The binder covered a surface of the head-tail joining protein from Stutzerimonas nitrititolerans made up of a largely hydrophobic helical stretch near the N-terminus and the strands and loops beside it. Acidic side chains lay among the nonpolar ones.

Target sequence: MSEFSQLVDDMDSALFDALSTAVGEHRRPGCRPRSDVQLIIDHNLQQVGPQGLHATDALGISCRCEQVPDVDRGDLFIVGCKRYAVELVLSNDGHVITAACMEIK

Starting binder, an 86-residue minibinder: EELDENEEEKRRVREIKEIILDIVEEFKAKNPGPFGDDPTAILKVIKEVFIDEVKEWMKKGWPDVDVEEIKEKLEEDKEKIQDNQK

Computed backbone of the complex, before any changes:
């Protein structure tokens, strides 16, 4: 692992420790679920970008690649009793993945 | 020399992590309200500044970190991000 990449991971660990609003699970059908995933949840996604997301309860969820190596449409984030389905990956810089998610009832 | 370099590197990593935590907590405290309640915006500002700083630190052989300079850069980057959101 490169020294730069490790330092960015350490920086992101500190950022998530300071900014994380939830800890939850990441699940993909057919794969082992990942627990204790630090999450940053952004409830203001609709206020920032009137994109192809038409639901008023769309959420931004960020996680670390060290804990969740990749995120695809159809993945689930589970926080307490709430489940969020990944609709679209918004960004992935190789260290932090941010996805637009929709709550599943 | 190798032992000294390895131990110095571990100390520098711990120092960097503590610096990041202190700066993030201070930045959150100074920016209450809509921006301070938007953790994604805070993450973006901090990552943009610290990515550049880490690259410079590696080039310079892990110099002593100037925390006040970093705080000034964070404030400048915050203003740019807020202007772009208008």
């Amino acid at each position: 692992m490169s020294e730069f990449s490790q330092l960015v991971d350490d920086m992101d660990s500190a950022l998530f420790d300071a900014l994380s609003t939830a800890v939850g699970e990441h699940r993909r059908p057919g794969c082992r679920p990942r627990s204790d995933v630090q999450l940053i949840i952004d409830h203001n996604l609709q206020q920032v970008g009137p994109q192809g997301l038409h639901a008023t309860d769309a959420l931004g969820i960020s996680c670390r690649c060290e804990q969740v190596p990749d995120v695809d449409r159809g993945d689930l984030f589970i926080v307490g009793c709430k489940r969020y389905a990944v609709e679209l990956v918004l960004s992935n810089d190789g260290h932090v993945i941010t996805a637009a998610c929709m709550e599943i009832k | 020399e190798e032992l000294d370099e390895n131990e110095e590197e571990k100390r520098r990593v711990r120092e960097i992590k503590e610096i990041i935590l202190d700066i993030v907590e201070e930045f959150k405290a100074k920016n209450p309200g809509p921006f301070g309640d938007d953790p994604t915006a805070i993450l973006k500002v901090i990552k943009e500044v610290f990515i550049d700083e880490v690259k410079e630190w590696m080039k310079k052989g892990w110099p002593d970190v100037d925390v006040e300079e970093i705080k000034e850069k964070l404030e400048e980057d915050k203003e740019k991000i807020q202007d772009n959101q208008k």

The binder met this surface mainly with its first and third helices. The first ran along target residues L7 to L19, while the third reached from target F4 at one end to I40 and D42 at the other. Every structure and every change in binding described here came from computational prediction, with no laboratory measurement. Each candidate was made from the working design, the best up to that point, and compared with it.

## Candidate 1: K47S

K47S was predicted to destabilize the complex. In the binder's third helix, K47 had formed salt bridges with target D12 and D93 while lying against L15 and V96. The serine variant could not be placed on the target with confidence. Serine is short and uncharged, so it probably supplied neither the charge pairing nor the nonpolar contact. Lysine stayed.

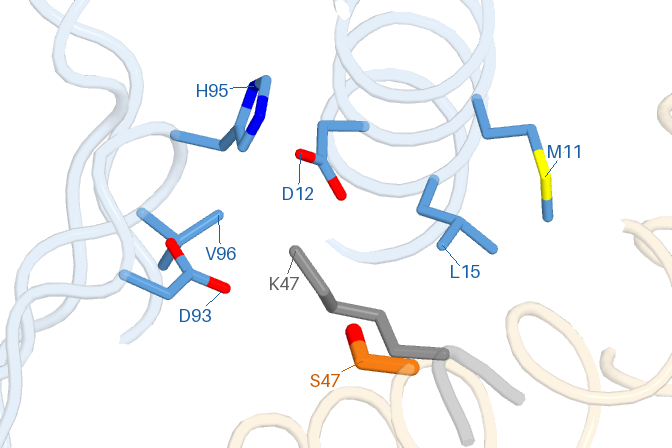
K47S is shown near target D12, L15, D93 and V96, with the old side chain in gray, the new one in orange and target residues in blue. Throughout, dashed lines are the polar contacts of just the one model drawn; a bond that most other predictions lack is treated as absent in the text.

## Candidate 2: L43R and F50A

Together, L43R and F50A were predicted to destabilize the complex. Both positions lay in the binder's third helix, where L43 had touched target L15, L19 and I40, and F50 had rested on M11. No reliable binding mode emerged. A charge among nonpolar residues or the loss of an aromatic ring could each have been responsible, and neither mutation was kept.

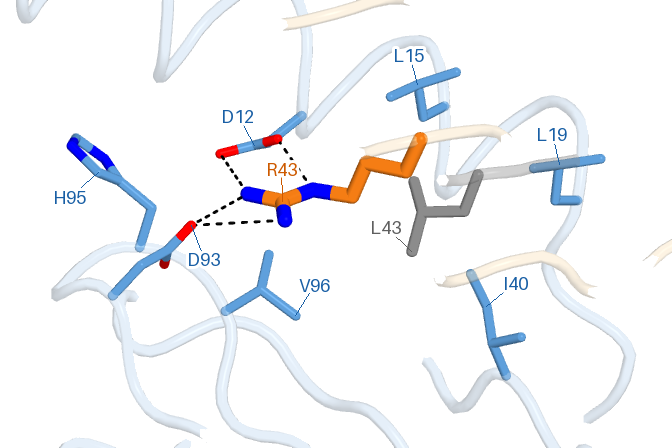
L43R is shown with target residues including L15, L19 and I40.

## Candidate 3: K47R

Arginine in place of K47 was predicted to stabilize the complex. It preserved the salt bridges to target D12 and D93 and the packing on L15 and V96, and it also packed against D12. Its broad guanidinium group may have spanned the aspartates better than lysine's compact amine. K47R entered the working design.

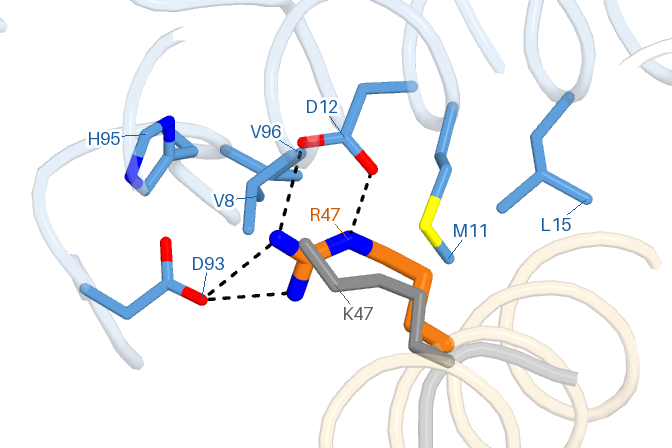
K47R is shown among target D12, L15, D93 and V96.

## Candidate 4: K55E

K55E left the predicted stability about the same. Late in the binder's third helix, either side chain leaned on target F4, and binder M58 picked up contact with target L7. Tolerance of a charge reversal suggested that F4 was meeting the carbon portion of the side chain. The mutation was not adopted.

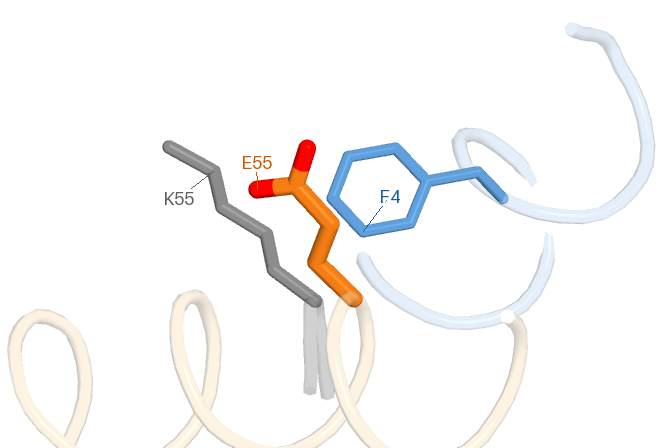
K55E is shown beside target F4.

## Candidate 5: V54L

The mutation V54L was predicted to stabilize the complex. From the binder's third helix, valine had contacted target F4, L7 and M11. Leucine reached F4, L7 and V8, while binder R47 gained contact with M11. The longer side chain may have fitted this hydrophobic patch more closely, and leucine also favors a helix more than valine does. V54L was carried forward.

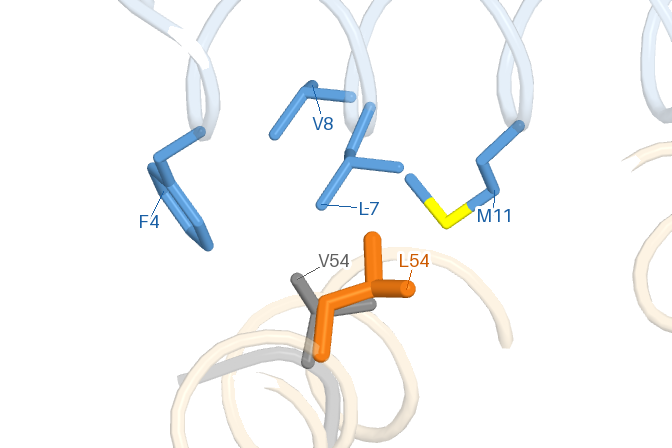
V54L is shown against target F4, L7, V8 and M11.

## Candidate 6: V24I

With V24I, predicted stability hardly moved. This position in the binder's first helix switched its contact from target L19 to L15, and binder V13 gained contact with target L7. Trading one leucine partner for another apparently offered little, so valine remained.

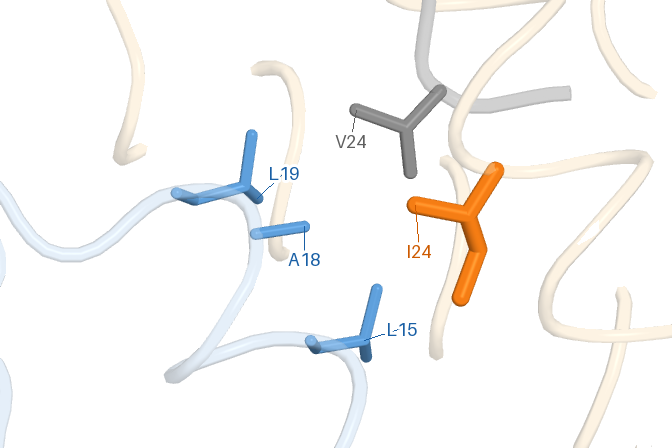
V24I is shown near target L15, A18 and L19.

## Candidate 7: M58R

M58R was predicted neither to stabilize nor to destabilize the complex appreciably. Methionine, late in the binder's third helix, had touched target E3, F4 and L7. Arginine retained only F4 and formed no salt bridge with E3, although binder V13 again gained L7. This edge of the interface seemed forgiving, and the working design was unchanged.

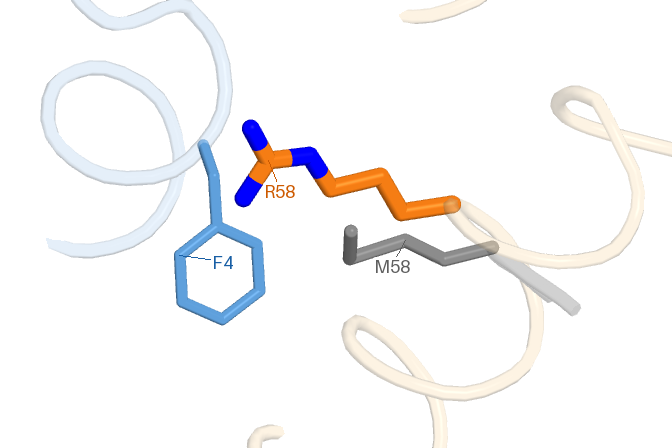
M58R is shown beside target F4, with the old binder superimposed on the new pose.

## Candidate 8: F50N and L54Q

The pair F50N and L54Q was predicted to destabilize the complex severely. Binder F50 had covered target M11, and binder L54 had covered F4, L7 and V8. With amides at both positions, the prediction gave no trustworthy pose. Polar groups are costly to bury without hydrogen-bond partners, a plausible explanation here, although the share of each mutation was unknown. Both were discarded.

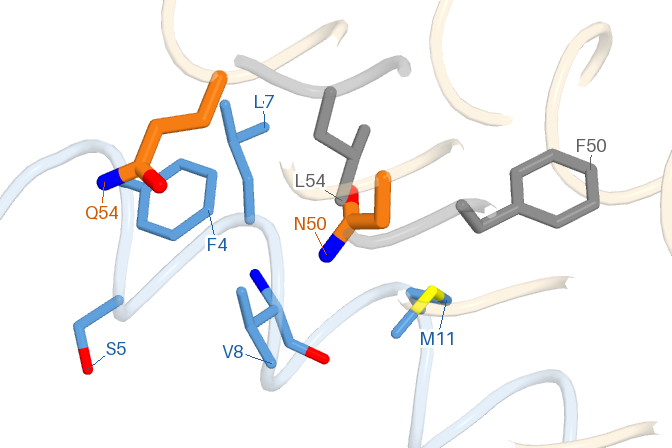
L54Q and F50N are shown near target F4, L7, V8 and M11, with the variant superimposed on the earlier design's pose.

## Candidate 9: L21V

L21V made no appreciable difference to predicted stability. In the binder's first helix, leucine had rested on target A18, whereas valine only grazed A14. The leucine contact seemed to contribute little, but valine offered no advantage and was not retained.

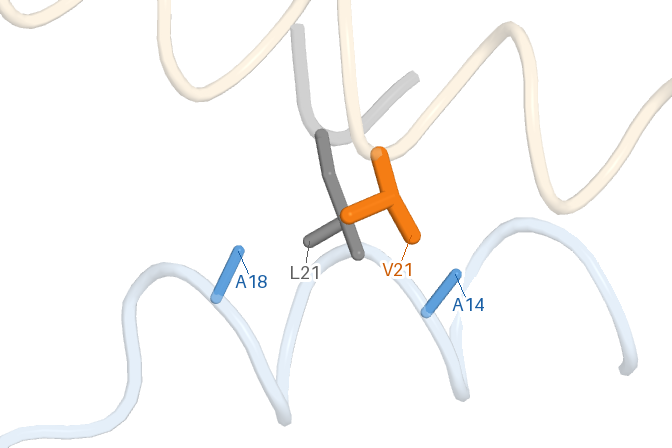
L21V is shown near target A14 and A18.

## Candidate 10: K55R

The predicted complex was about as stable with K55R as without it. Arginine lay against target F4, as lysine and glutamate had, which reinforced the inference that this contact was indifferent to the charged tip. Lysine stayed.

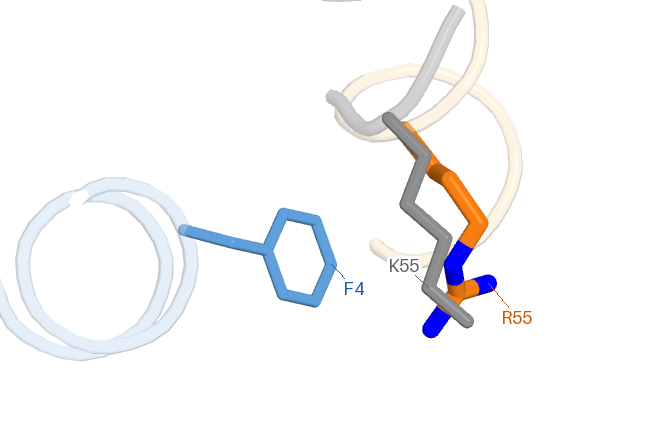
K55R is shown next to target F4.

## Candidate 11: L21G

For L21G, the prediction showed essentially unchanged stability. Glycine gave up the packing on target A18 and made no consistent contact with the target. As with valine, the result suggested that binder L21 carried little of the interface. The mutation was set aside.

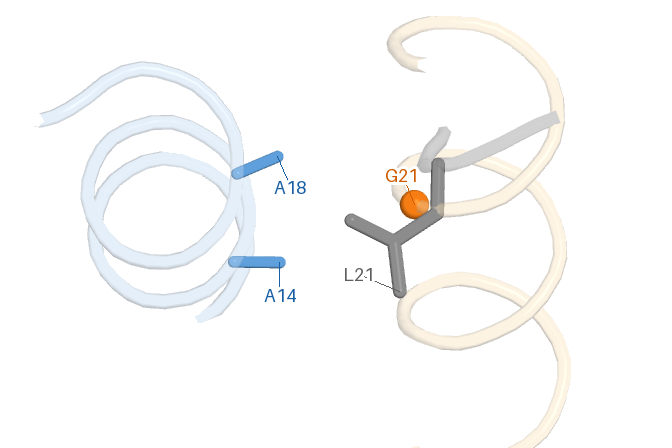
L21G is shown opposite target A14 and A18.

## Candidate 12: T40W

T40W was predicted to be roughly neutral. Near the start of the binder's third helix, threonine had packed on target D42. Tryptophan kept that contact, reached T98 and hydrogen-bonded to S62, but binder R47 lost its packing on target M11 and D12. Gains on the strands may have been offset by losses on the helix, and threonine was retained.

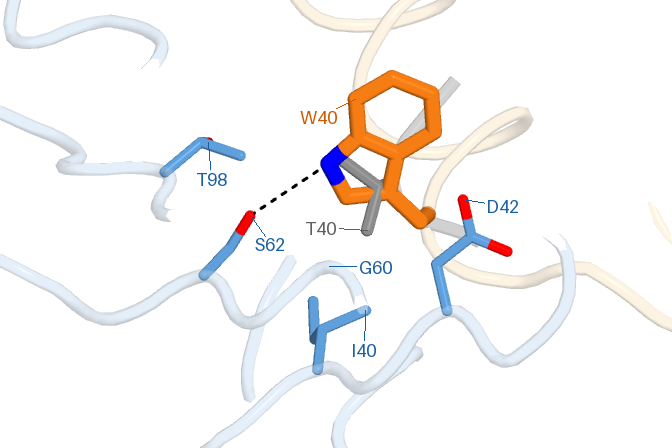
T40W is shown with target residues including D42, S62 and T98.

## Candidate 13: T40S and L54S

Combining T40S with L54S left predicted stability about where it was. Binder S40 still touched target D42, and binder S54 kept F4 and L7 but lost V8. Elsewhere, binder P39 shifted from target I40 to L19, binder R47 lost M11, and binder W62 lost L7.

Given the earlier gain from leucine, these contacts did not explain why serine was tolerated. The result cautioned against blaming position 54 alone for candidate 8. Neither mutation was kept.

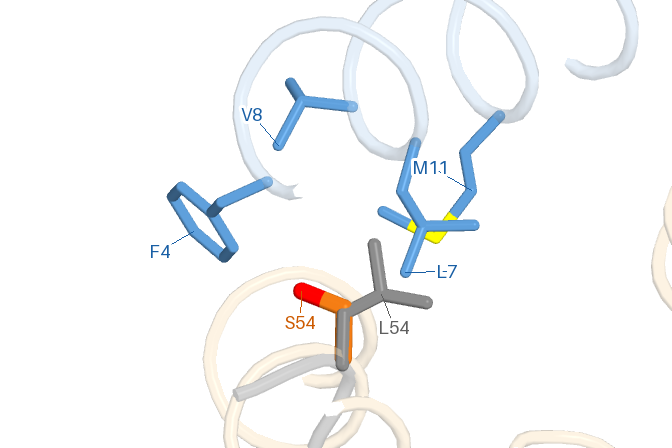
L54S is shown near target F4, L7, V8 and M11.

## Candidate 14: I20F

I20F brought no clear change in predicted stability. From the binder's first helix, phenylalanine contacted target M11 and L15 just as isoleucine had, while binder R47 lost its contact with M11. The ring found no new partner, which may explain why the extra bulk did not help. Isoleucine remained.

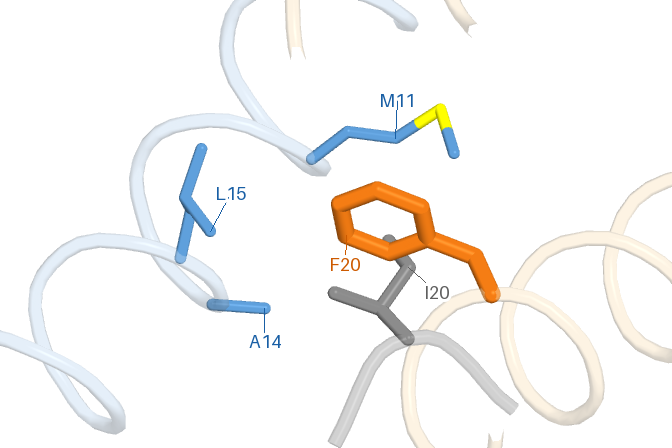
I20F is shown against target M11, A14 and L15.

## Candidate 15: D38H

D38H was predicted to stabilize the complex. In the loop before the binder's third helix, D38 had placed a negative charge close to target D42. Histidine only brushed D42 and N44, so relief of repulsion was a likelier explanation than its own packing.

The surroundings also shifted. Binder T40 gained packing on target I40 and a backbone hydrogen bond to D42. Binder F35 took up target L19 as binder I42 and L43 released it, and binder R47 lost target L15. D38H joined the working design.

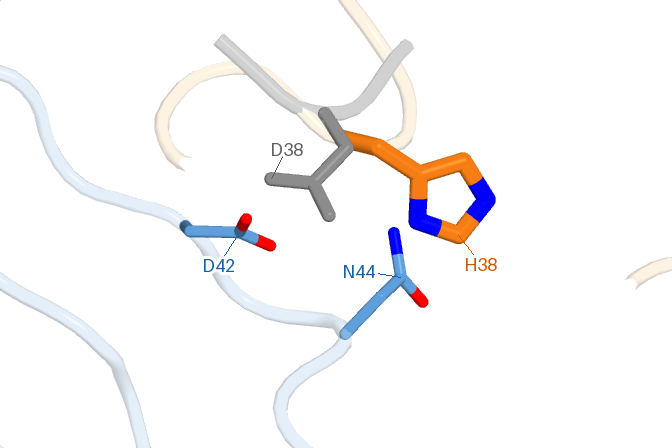
D38H is shown near target D42 and N44.

## Candidate 16: L21F

Phenylalanine at binder position 21, L21F, was predicted to stabilize the complex. By this stage leucine only skimmed target A14, whereas the ring lay against D17 and A18. Along the same binder helix, V13 gained target D10 and I20 gained A14 and L15, although V24 lost L15.

Valine and glycine had changed little in the earlier background, so a larger side chain was perhaps needed to make useful contact across this gap. L21F was retained.

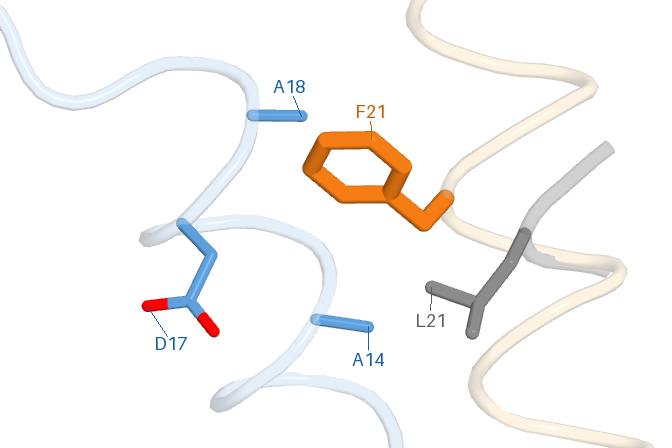
L21F is shown beside target A14, D17 and A18.

## Candidate 17: G36R and L43F

Introduced together, G36R and L43F were predicted to stabilize the complex. In the binder's second helix, G36 had lightly touched target N44, and arginine found no lasting partner. At binder position 43, phenylalanine kept leucine's contacts with target L15, F16 and I40 and added V96. Binder R47 regained packing on target D12, while binder P39 lost target I40 and binder I46 lost L15.

The ring may have better filled the space between the target's helix and strands, but neither mutation was tested alone, so the gain belonged to the pair. Both were carried forward.

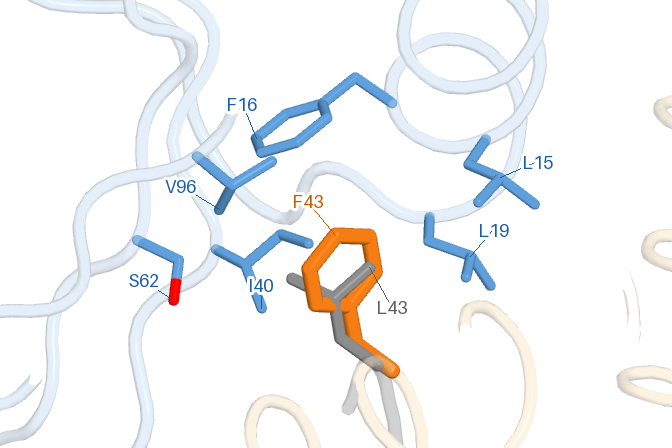
L43F is shown among target L15, F16, I40 and V96.

## Candidate 18: M58I and Q85S

M58I with Q85S had little effect on predicted stability. Binder I58 kept target F4 and L7 but lost E3. In the binder's fourth helix, serine made only glancing contact with target Q46, as glutamine had. Both sites appeared peripheral, and neither mutation was adopted.

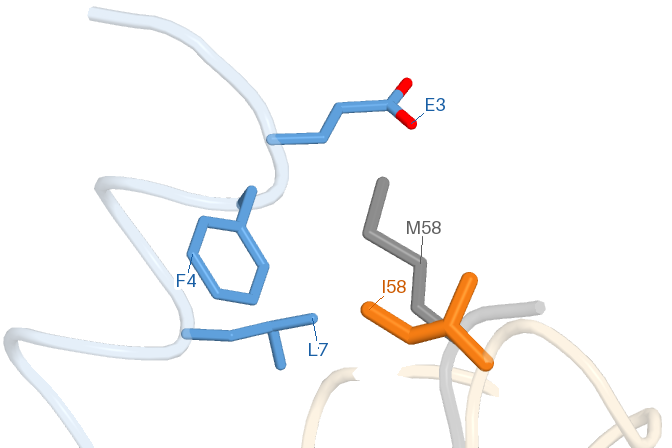
M58I is shown near target E3, F4 and L7.

## Candidate 19: R47V

R47V was predicted to destabilize the complex greatly. Arginine had packed on target M11, D12, L15 and V96 and formed salt bridges with D12 and D93. Valine lost the salt bridges and scarcely reached M11, D12 and L15. Binder I46 gained target L15 and binder I51 gained F4, while binder T40 lost target I40. Like serine, valine probably lacked the length and charge this site called for, so arginine stayed.

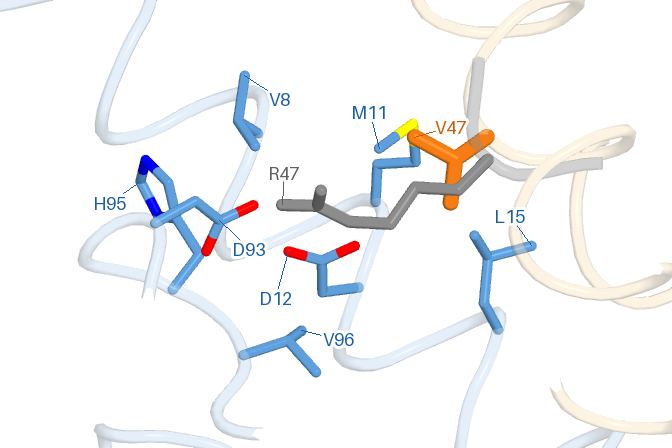
R47V is shown with target M11, D12, L15, D93 and V96.

## The final design

The best design was candidate 17, which carried L21F, G36R, D38H, L43F, K47R and V54L. Its modelled interface was confident, and its complex was predicted to be far more stable than the starting one.

Final sequence: EELDENEEEKRRVREIKEIIFDIVEEFKAKNPGPFRDHPTAIFKVIREVFIDELKEWMKKGWPDVDVEEIKEKLEEDKEKIQDNQK

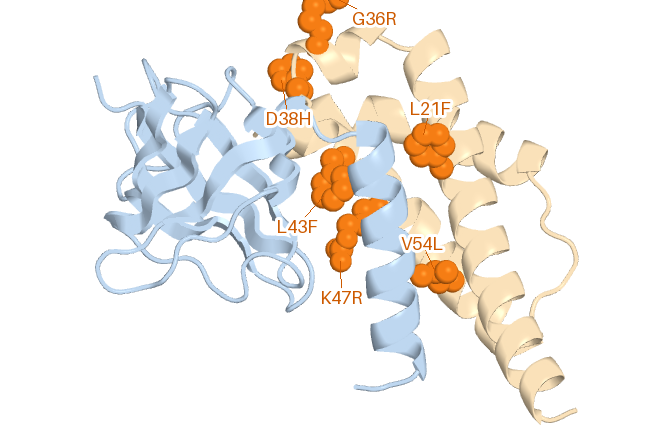
The whole final complex is shown with the target in pale blue, the binder in pale orange and the side chains that differ from the start as orange spheres.

## What the target wanted from a binder

The predictions most clearly favored a long, positively charged side chain at binder position 47, preferably arginine, pairing with target D12 and D93 while lying across L15 and V96. Around it they favored hydrophobic coverage: binder I20 and F50 over target M11 and L15, leucine at 54 over L7 and V8, and phenylalanine at 21 against D17 and A18. Phenylalanine at 43 sat between the target's helix and strands, though it was favored only in combination with G36R. Binder positions 24, 40, 55 and 58 tolerated the substitutions tried without predicted gain.

The predictions argued against short, uncharged residues at binder position 47 and against aspartate at 38, near target D42. They also disfavored replacing F50 with a small or polar residue while making 43 or 54 charged or polar, although those effects were seen only in pairs.